# Minibinder design against a Rothia YugN-like protein

The target is a YugN-like family protein from an unclassified Rothia.

Target sequence: MAQDTGIKEVSYALAREFGWELEYNGGLELDGEFLDDADLSRTFRVGGRAHRYVLNLSFDDTTAYGYTLLEEPESPNPVPAAFGGELFVPASGTTITEKYYFTSPEDMVAEARTALTALLKKVS

Starting binder: RVTREKGRKILRLVLPASPRVYKRPLQIVRSGDIELAVKRDGDDAVIAIIAFPESASDAEIEEVAAQIESYHDQEMAAAAQ

Backbone model:
Amino acid sequence: MAQDTGIKEVSYALAREFGWELEYNGGLELDGEFLDDADLSRTFRVGGRAHRYVLNLSFDDTTAYGYTLLEEPESPNPVPAAFGGELFVPASGTTITEKYYFTSPEDMVAEARTALTALLKKVS
Amino acid sequence: RVTREKGRKILRLVLPASPRVYKRPLQIVRSGDIELAVKRDGDDAVIAIIAFPESASDAEIEEVAAQIESYHDQEMAAAAQ
């Protein structure tokens, strides 16, 4: 049974507000847990070098709602699947800031917005 | 490391974490009939859980496991530089 975590709604709204790209693959019930996440991303040129930033918004039973703002390599690292598809495994990165254990997606987003705003002051 | 759940075969991999790799706490990926969740388990480990259709053979599942493990080893080696 699908669970409405609010992640989809808040991630679309936040991506629209900031003009970042959104990837949302839908929630997943797996191994007795309901998991949900969304990724917002954008690349900036800082000092002539490209820097890709990702904001992950997540829900799971252990950490509740949480966000992670990180810098990642610009290209994903696909892993070919034996079943004729490509399977992308998470890219490595450096955490800029993160916080978990929010009780609502709205409280999480309010703090994530503050983190995004601080990042934008540094890179623009 | 393979179990069954709701008519699907579930592969669970526990992989070492590092400060550089798997920094997203959770990532969900879908590719064809395969669903993958990669979640960080504290600072020490990453758990990859992959759901396969019941028709997947043990050999096919182990090939995917090997591909994920190889990618992980490559990322760990890069992080050590």

All structures here are computed, and every verdict on binding is a prediction from the modeled interface, not a measurement.

1. The first variant makes three binder mutations: E5→Q, K23→S and E75→M. E5 hydrogen-bonds to the backbone of target D31, K23 rests against target G93, and helix residue E75 hardly reaches the target. Predicted affinity holds steady, so the starting design remains the baseline. Q5 keeps the hydrogen bond without the like charge, S23 bonds to the target backbone at A91 and G93, and M75 only grazes target P90.

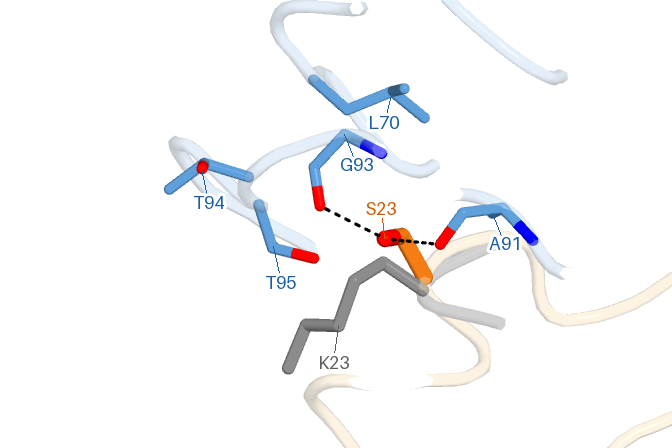
K23→S near target A91 and G93, with the old side chain gray, the new one orange and target residues blue. The close-ups each come from a single predicted structure, whose polar contacts are dashed; the description keeps to bonds found in a majority of the models.

2. V29→F enlarges a binder strand residue that lies against target L87. The variant performs about like the baseline in silico and is not kept. F29 meets target F88 instead, while binder L36 loses target L87, suggesting an even trade of hydrophobic contacts.

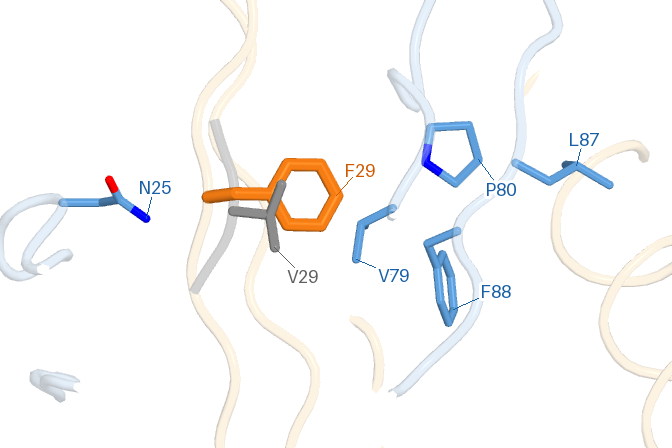
V29→F with target L87 and F88.

3. I28→F, K39→L and Y71→M come together. Binder I28 sits against target L28, L35 and D36, K39 forms a salt bridge with target E33, and Y71 covers target V79 and V89. Predicted affinity falls, and the baseline stands. No reliable pose emerges. Crowding at binder position 28, the missing salt bridge or the loss of the tyrosine ring could each contribute.

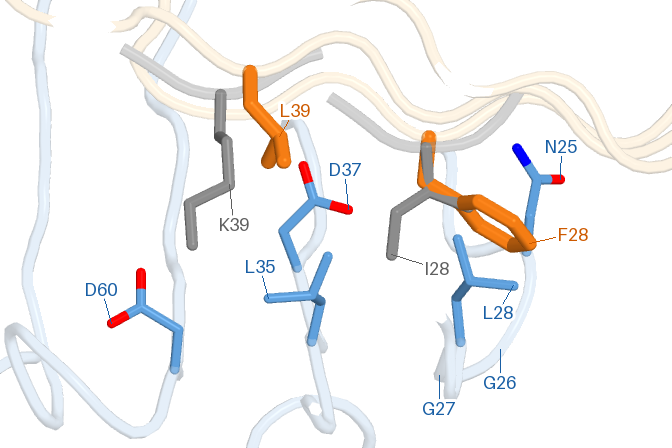
I28→F and K39→L with target L28, L35, D37 and D60.

4. This variant combines I49→M, A51→L and Q67→M. Binder I49 contacts target L30 and D31, A51 brushes target L30, and Q67 skims the target's P80–A82 loop. It underperforms badly in silico and is dropped. The model cannot place the binder with confidence, so no single mutation can be blamed.

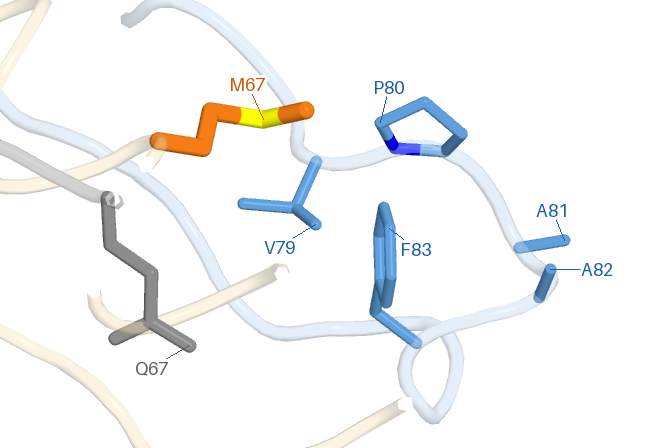
Q67→M beside the target loop from V79 to F83.

5. E5→L replaces the binder glutamate that hydrogen-bonds to the backbone of target D31, close to that residue's own negative charge. Predicted affinity falls, leaving the baseline in place. The pose is uncertain, but glutamine was tolerated here in variant 1, so this spot probably suits a polar side chain better than a hydrocarbon.

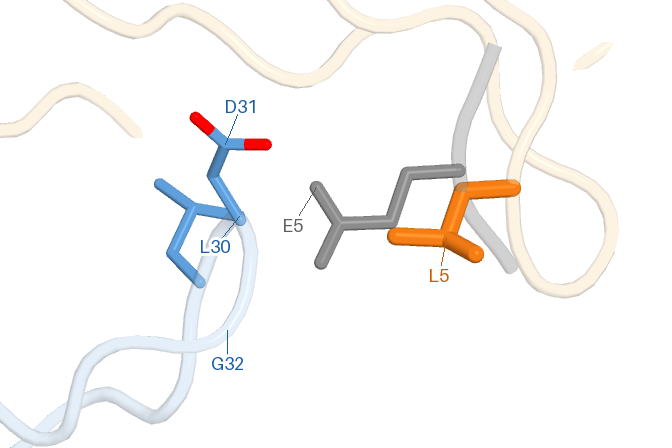
E5→L with target L30, D31 and G32.

6. The mutations are R24→S, V38→L and V64→L. Binder R24 forms salt bridges with target D39 and E72 but also lies near target R52. V38 touches target P90, and V64 touches target F83. With predicted affinity essentially level, the baseline stays. S24 contacts target N56, L38 has no stable partner, and L64 retains target F83. A new backbone hydrogen bond between binder Y22 and target A91, along with relief from the like charge, may offset the lost salt bridges.

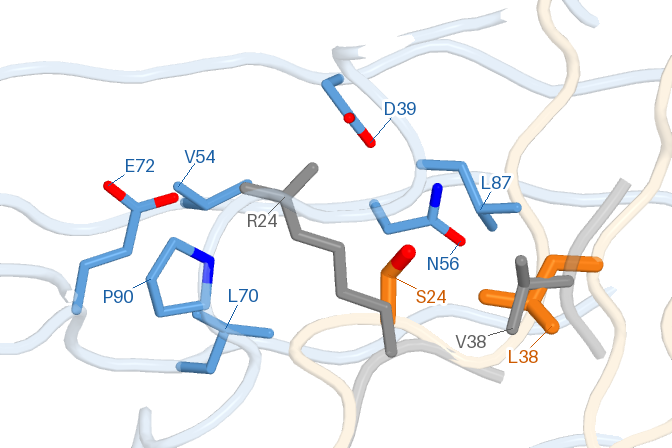
R24→S and V38→L with target D39, N56, E72 and P90.

7. K23→E, V29→I and I68→D alter the binder's contact with target G93 (from K23) and two contacts with target L87 (from V29 and I68). The variant ties with the baseline in silico and is set aside. E23 adds a hydrogen bond to target T95, I29 loses steady contact, and D68 stays against target L87 while bonding to its backbone. Polar gains plausibly balance hydrophobic losses.

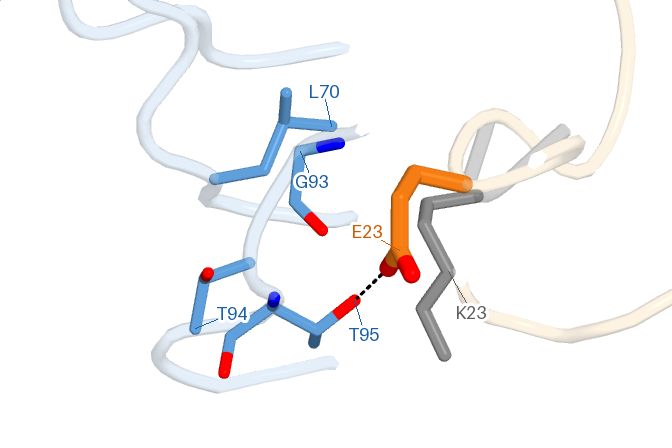
K23→E with target L70, G93, T94 and T95.

8. E5→R and K39→E reverse the binder charges facing target D31 and E33, and Y71→I changes the residue lying on target V79 and V89. The variant underperforms in silico and is discarded. There is no dependable pose to inspect. E39 would put an acid opposite target E33, a plausible cost, although the other two mutations may matter as well.

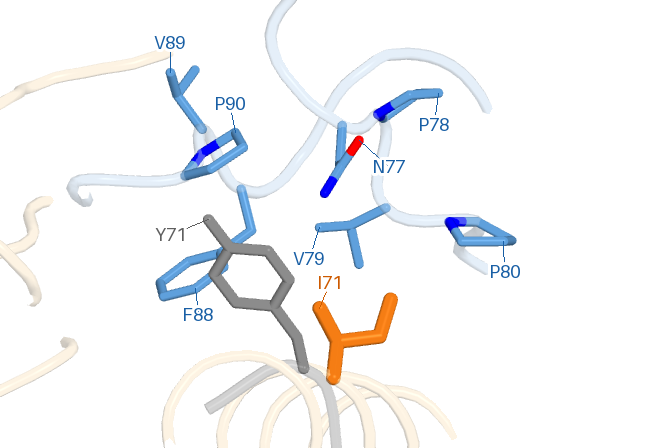
Y71→I with target V79, F88, V89 and P90.

9. Next come K6→N, Q67→W and Y71→S. Binder K6 pairs with target E29, Q67 lightly touches target P80–A82, and Y71 lies over target V79 and V89. Predicted affinity falls sharply, and the baseline is unchanged. The binder's placement is unresolved. All three variants lacking Y71 have lost ground, which hints that the ring matters, but each carries other mutations.

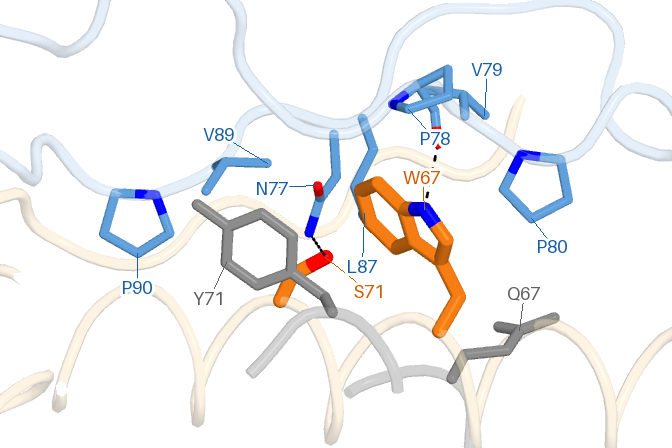
Q67→W and Y71→S with target V79, P80, V89 and P90.

10. A51→L, on its own, enlarges the binder strand residue that just reaches target L30. Predicted affinity rises, and this variant becomes the baseline. L51 packs against target L28, probably filling space that alanine left open. Binder I28 gains a backbone hydrogen bond to target D37, although binder I28 and E35 ease off target L28 and E5 loses its hydrogen bond. The setback in variant 4 therefore likely involved I49→M or Q67→M, alone or in combination.

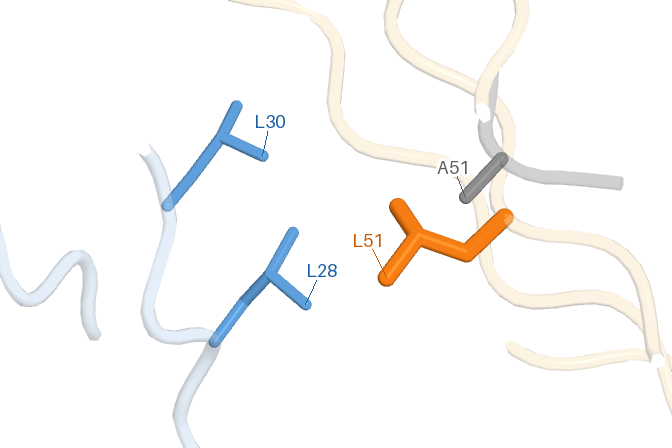
A51→L with target L28 and L30.

11. This variant adds K23→L, S31→A and K39→R. Binder K23 rests on target G93, S31 hydrogen-bonds to the backbone of target E86, and K39 pairs with target E33. It outperforms the baseline in silico, and all three mutations carry forward. L23 spreads over target L70, G93 and T94, and A31 lies against target E86 and L87. R39 bridges both target E33 and D60 while touching target L35. Broader packing and arginine's ability to engage two acids may both help, but their shares cannot be separated.

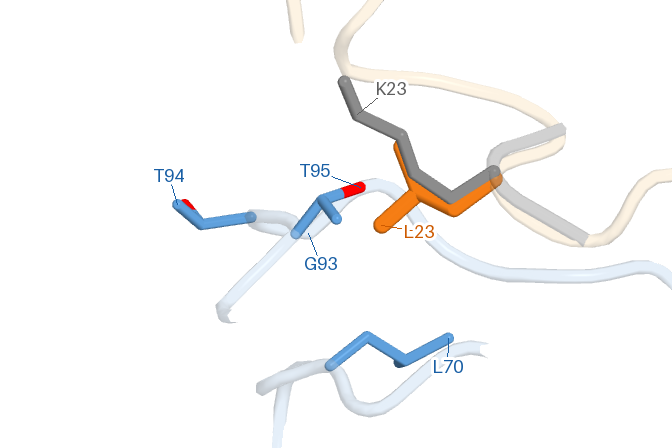
K23→L with target L70, G93, T94 and T95.

12. Q27→L changes a binder strand residue that now only grazes target D37, D39, F88 and P90. Predicted affinity falls steeply, and the mutation is rejected. No trustworthy pose results, and such light contacts do not explain so large a loss. Leucine may be poorly suited to the two nearby aspartates.

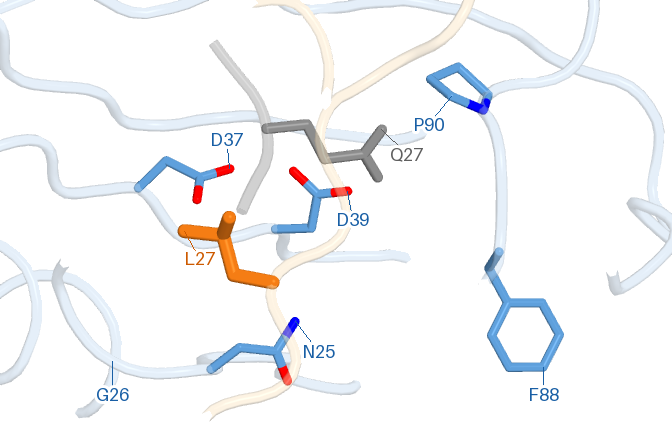
Q27→L laid onto the earlier design's pose, with target D37, D39, F88 and P90.

13. I28→D replaces a binder side chain nestled against target G27, L35 and D36, at a position whose backbone bonds to target N25 and D37. In silico the variant underperforms by a wide margin, so I28 stays. The model finds no convincing pose. Aspartate likely removes hydrophobic packing while bringing a negative charge next to target D36 and D37.

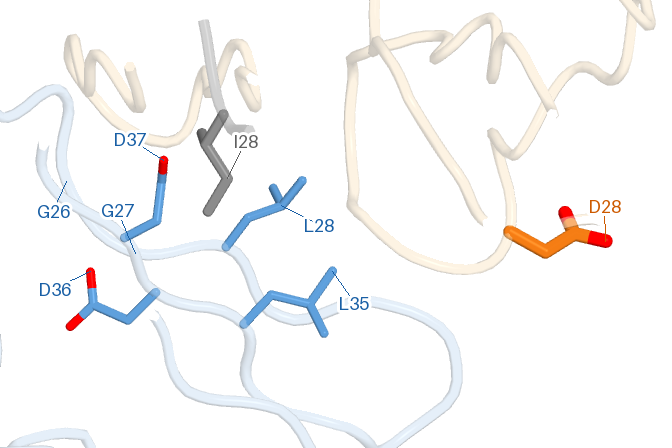
I28→D laid onto the earlier design's pose, with target L28, L35, D36 and D37.

14. E75→A shortens a binder helix residue that now touches target A91 and hydrogen-bonds to the backbone of target S92. Predicted affinity barely moves, and the baseline is retained. A75 merely brushes target P90, and binder Y22 and Y71 each lose a contact with target V89. The glutamate's interactions appear dispensable.

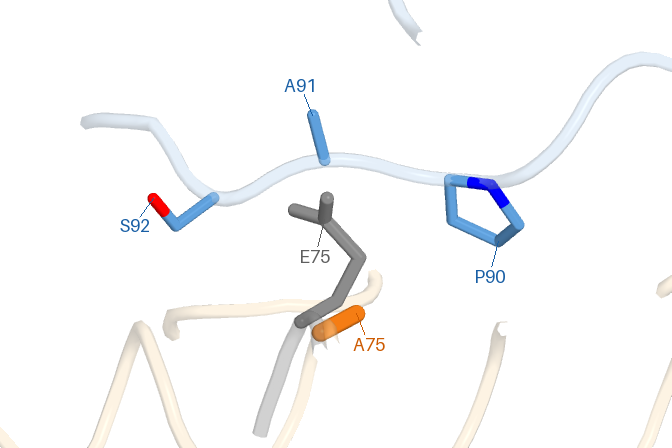
E75→A with target P90, A91 and S92.

15. R12→I, D33→Y and A37→K are made together. Binder R12 forms a salt bridge with target D31, D33 has no lasting target contact, and A37 sits just within reach of target L28 and L35. Predicted affinity falls heavily, and none is adopted. Without a credible pose the cause is open, though breaking the salt bridge and pushing lysine toward two leucines are both candidates.

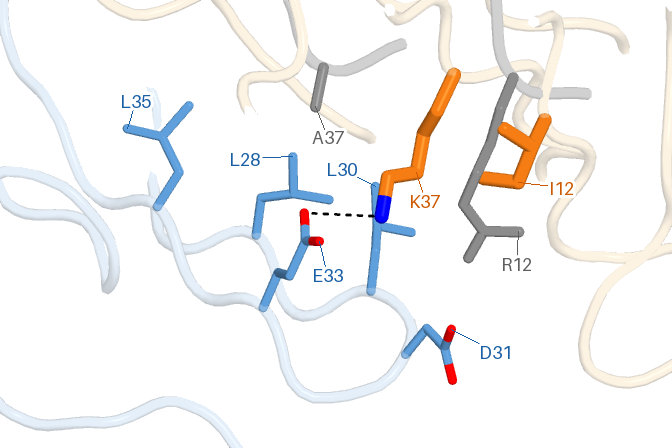
R12→I and A37→K with target L28, D31 and L35.

16. The mutations are E35→M, A48→H and E75→M. Binder E35 hardly touches target L28, A48 makes no steady target contact, and E75 meets target A91 and S92. The variant outperforms the baseline in silico and replaces it. M35 packs against target L28, M75 lies across target V89, P90 and A91, and H48 still has no stable partner. Swapping two acids for flexible nonpolar side chains probably suits these hydrophobic patches. No mutation is isolated, however, and variant 1 included E75→M without a net gain.

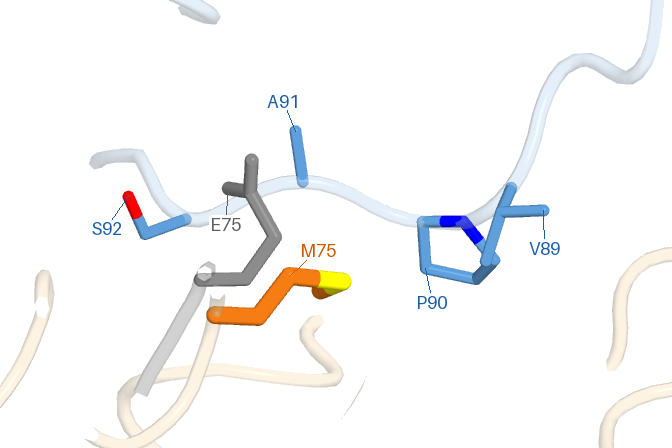
E75→M with target V89, P90, A91 and S92.

Variant 16 is the best design overall, with a confidently modeled interface and predicted affinity far above the start. It carries K23→L, S31→A, E35→M, K39→R, A48→H, A51→L and E75→M.

Final binder: RVTREKGRKILRLVLPASPRVYLRPLQIVRAGDIMLAVRRDGDDAVIHIILFPESASDAEIEEVAAQIESYHDQMMAAAAQ

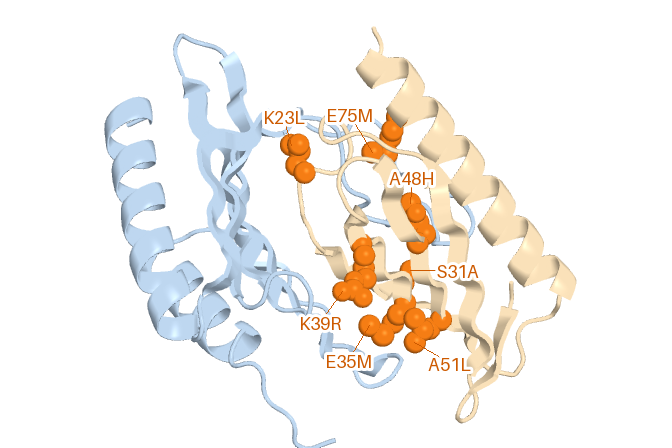
The final complex, with the target pale blue, the binder pale orange and side chains that differ from the start as orange spheres.

The predictions favor nonpolar cover for the target's L28, L30 and L35, supplied by binder L26, I28, M35, I49 and L51. Leucine at binder position 51 is the only gain shown by a single mutation, and I28 also provides backbone hydrogen bonds to target N25 and D37. A second hydrophobic area, the target's loop from V79 to A91, takes binder I34, L36, V64, Y71 and M75. Binder L23 adds packing at target L70, G93 and T94, though variants with polar residues there hold level.

Around these patches, the models favor arginines facing the target's acids: binder R12 at target D31, and binder R39 at target E33 and D60. Binder R24 pairs with target D39 and E72 but appears replaceable.

The clearest changes to avoid are aspartate at binder position 28 and leucine at positions 5 and 27, where polar residues are predicted to do better. Replacing binder R12, Q67 or Y71, or removing the positive charge at binder position 39, also looks unfavorable, though that evidence comes only from combined mutations.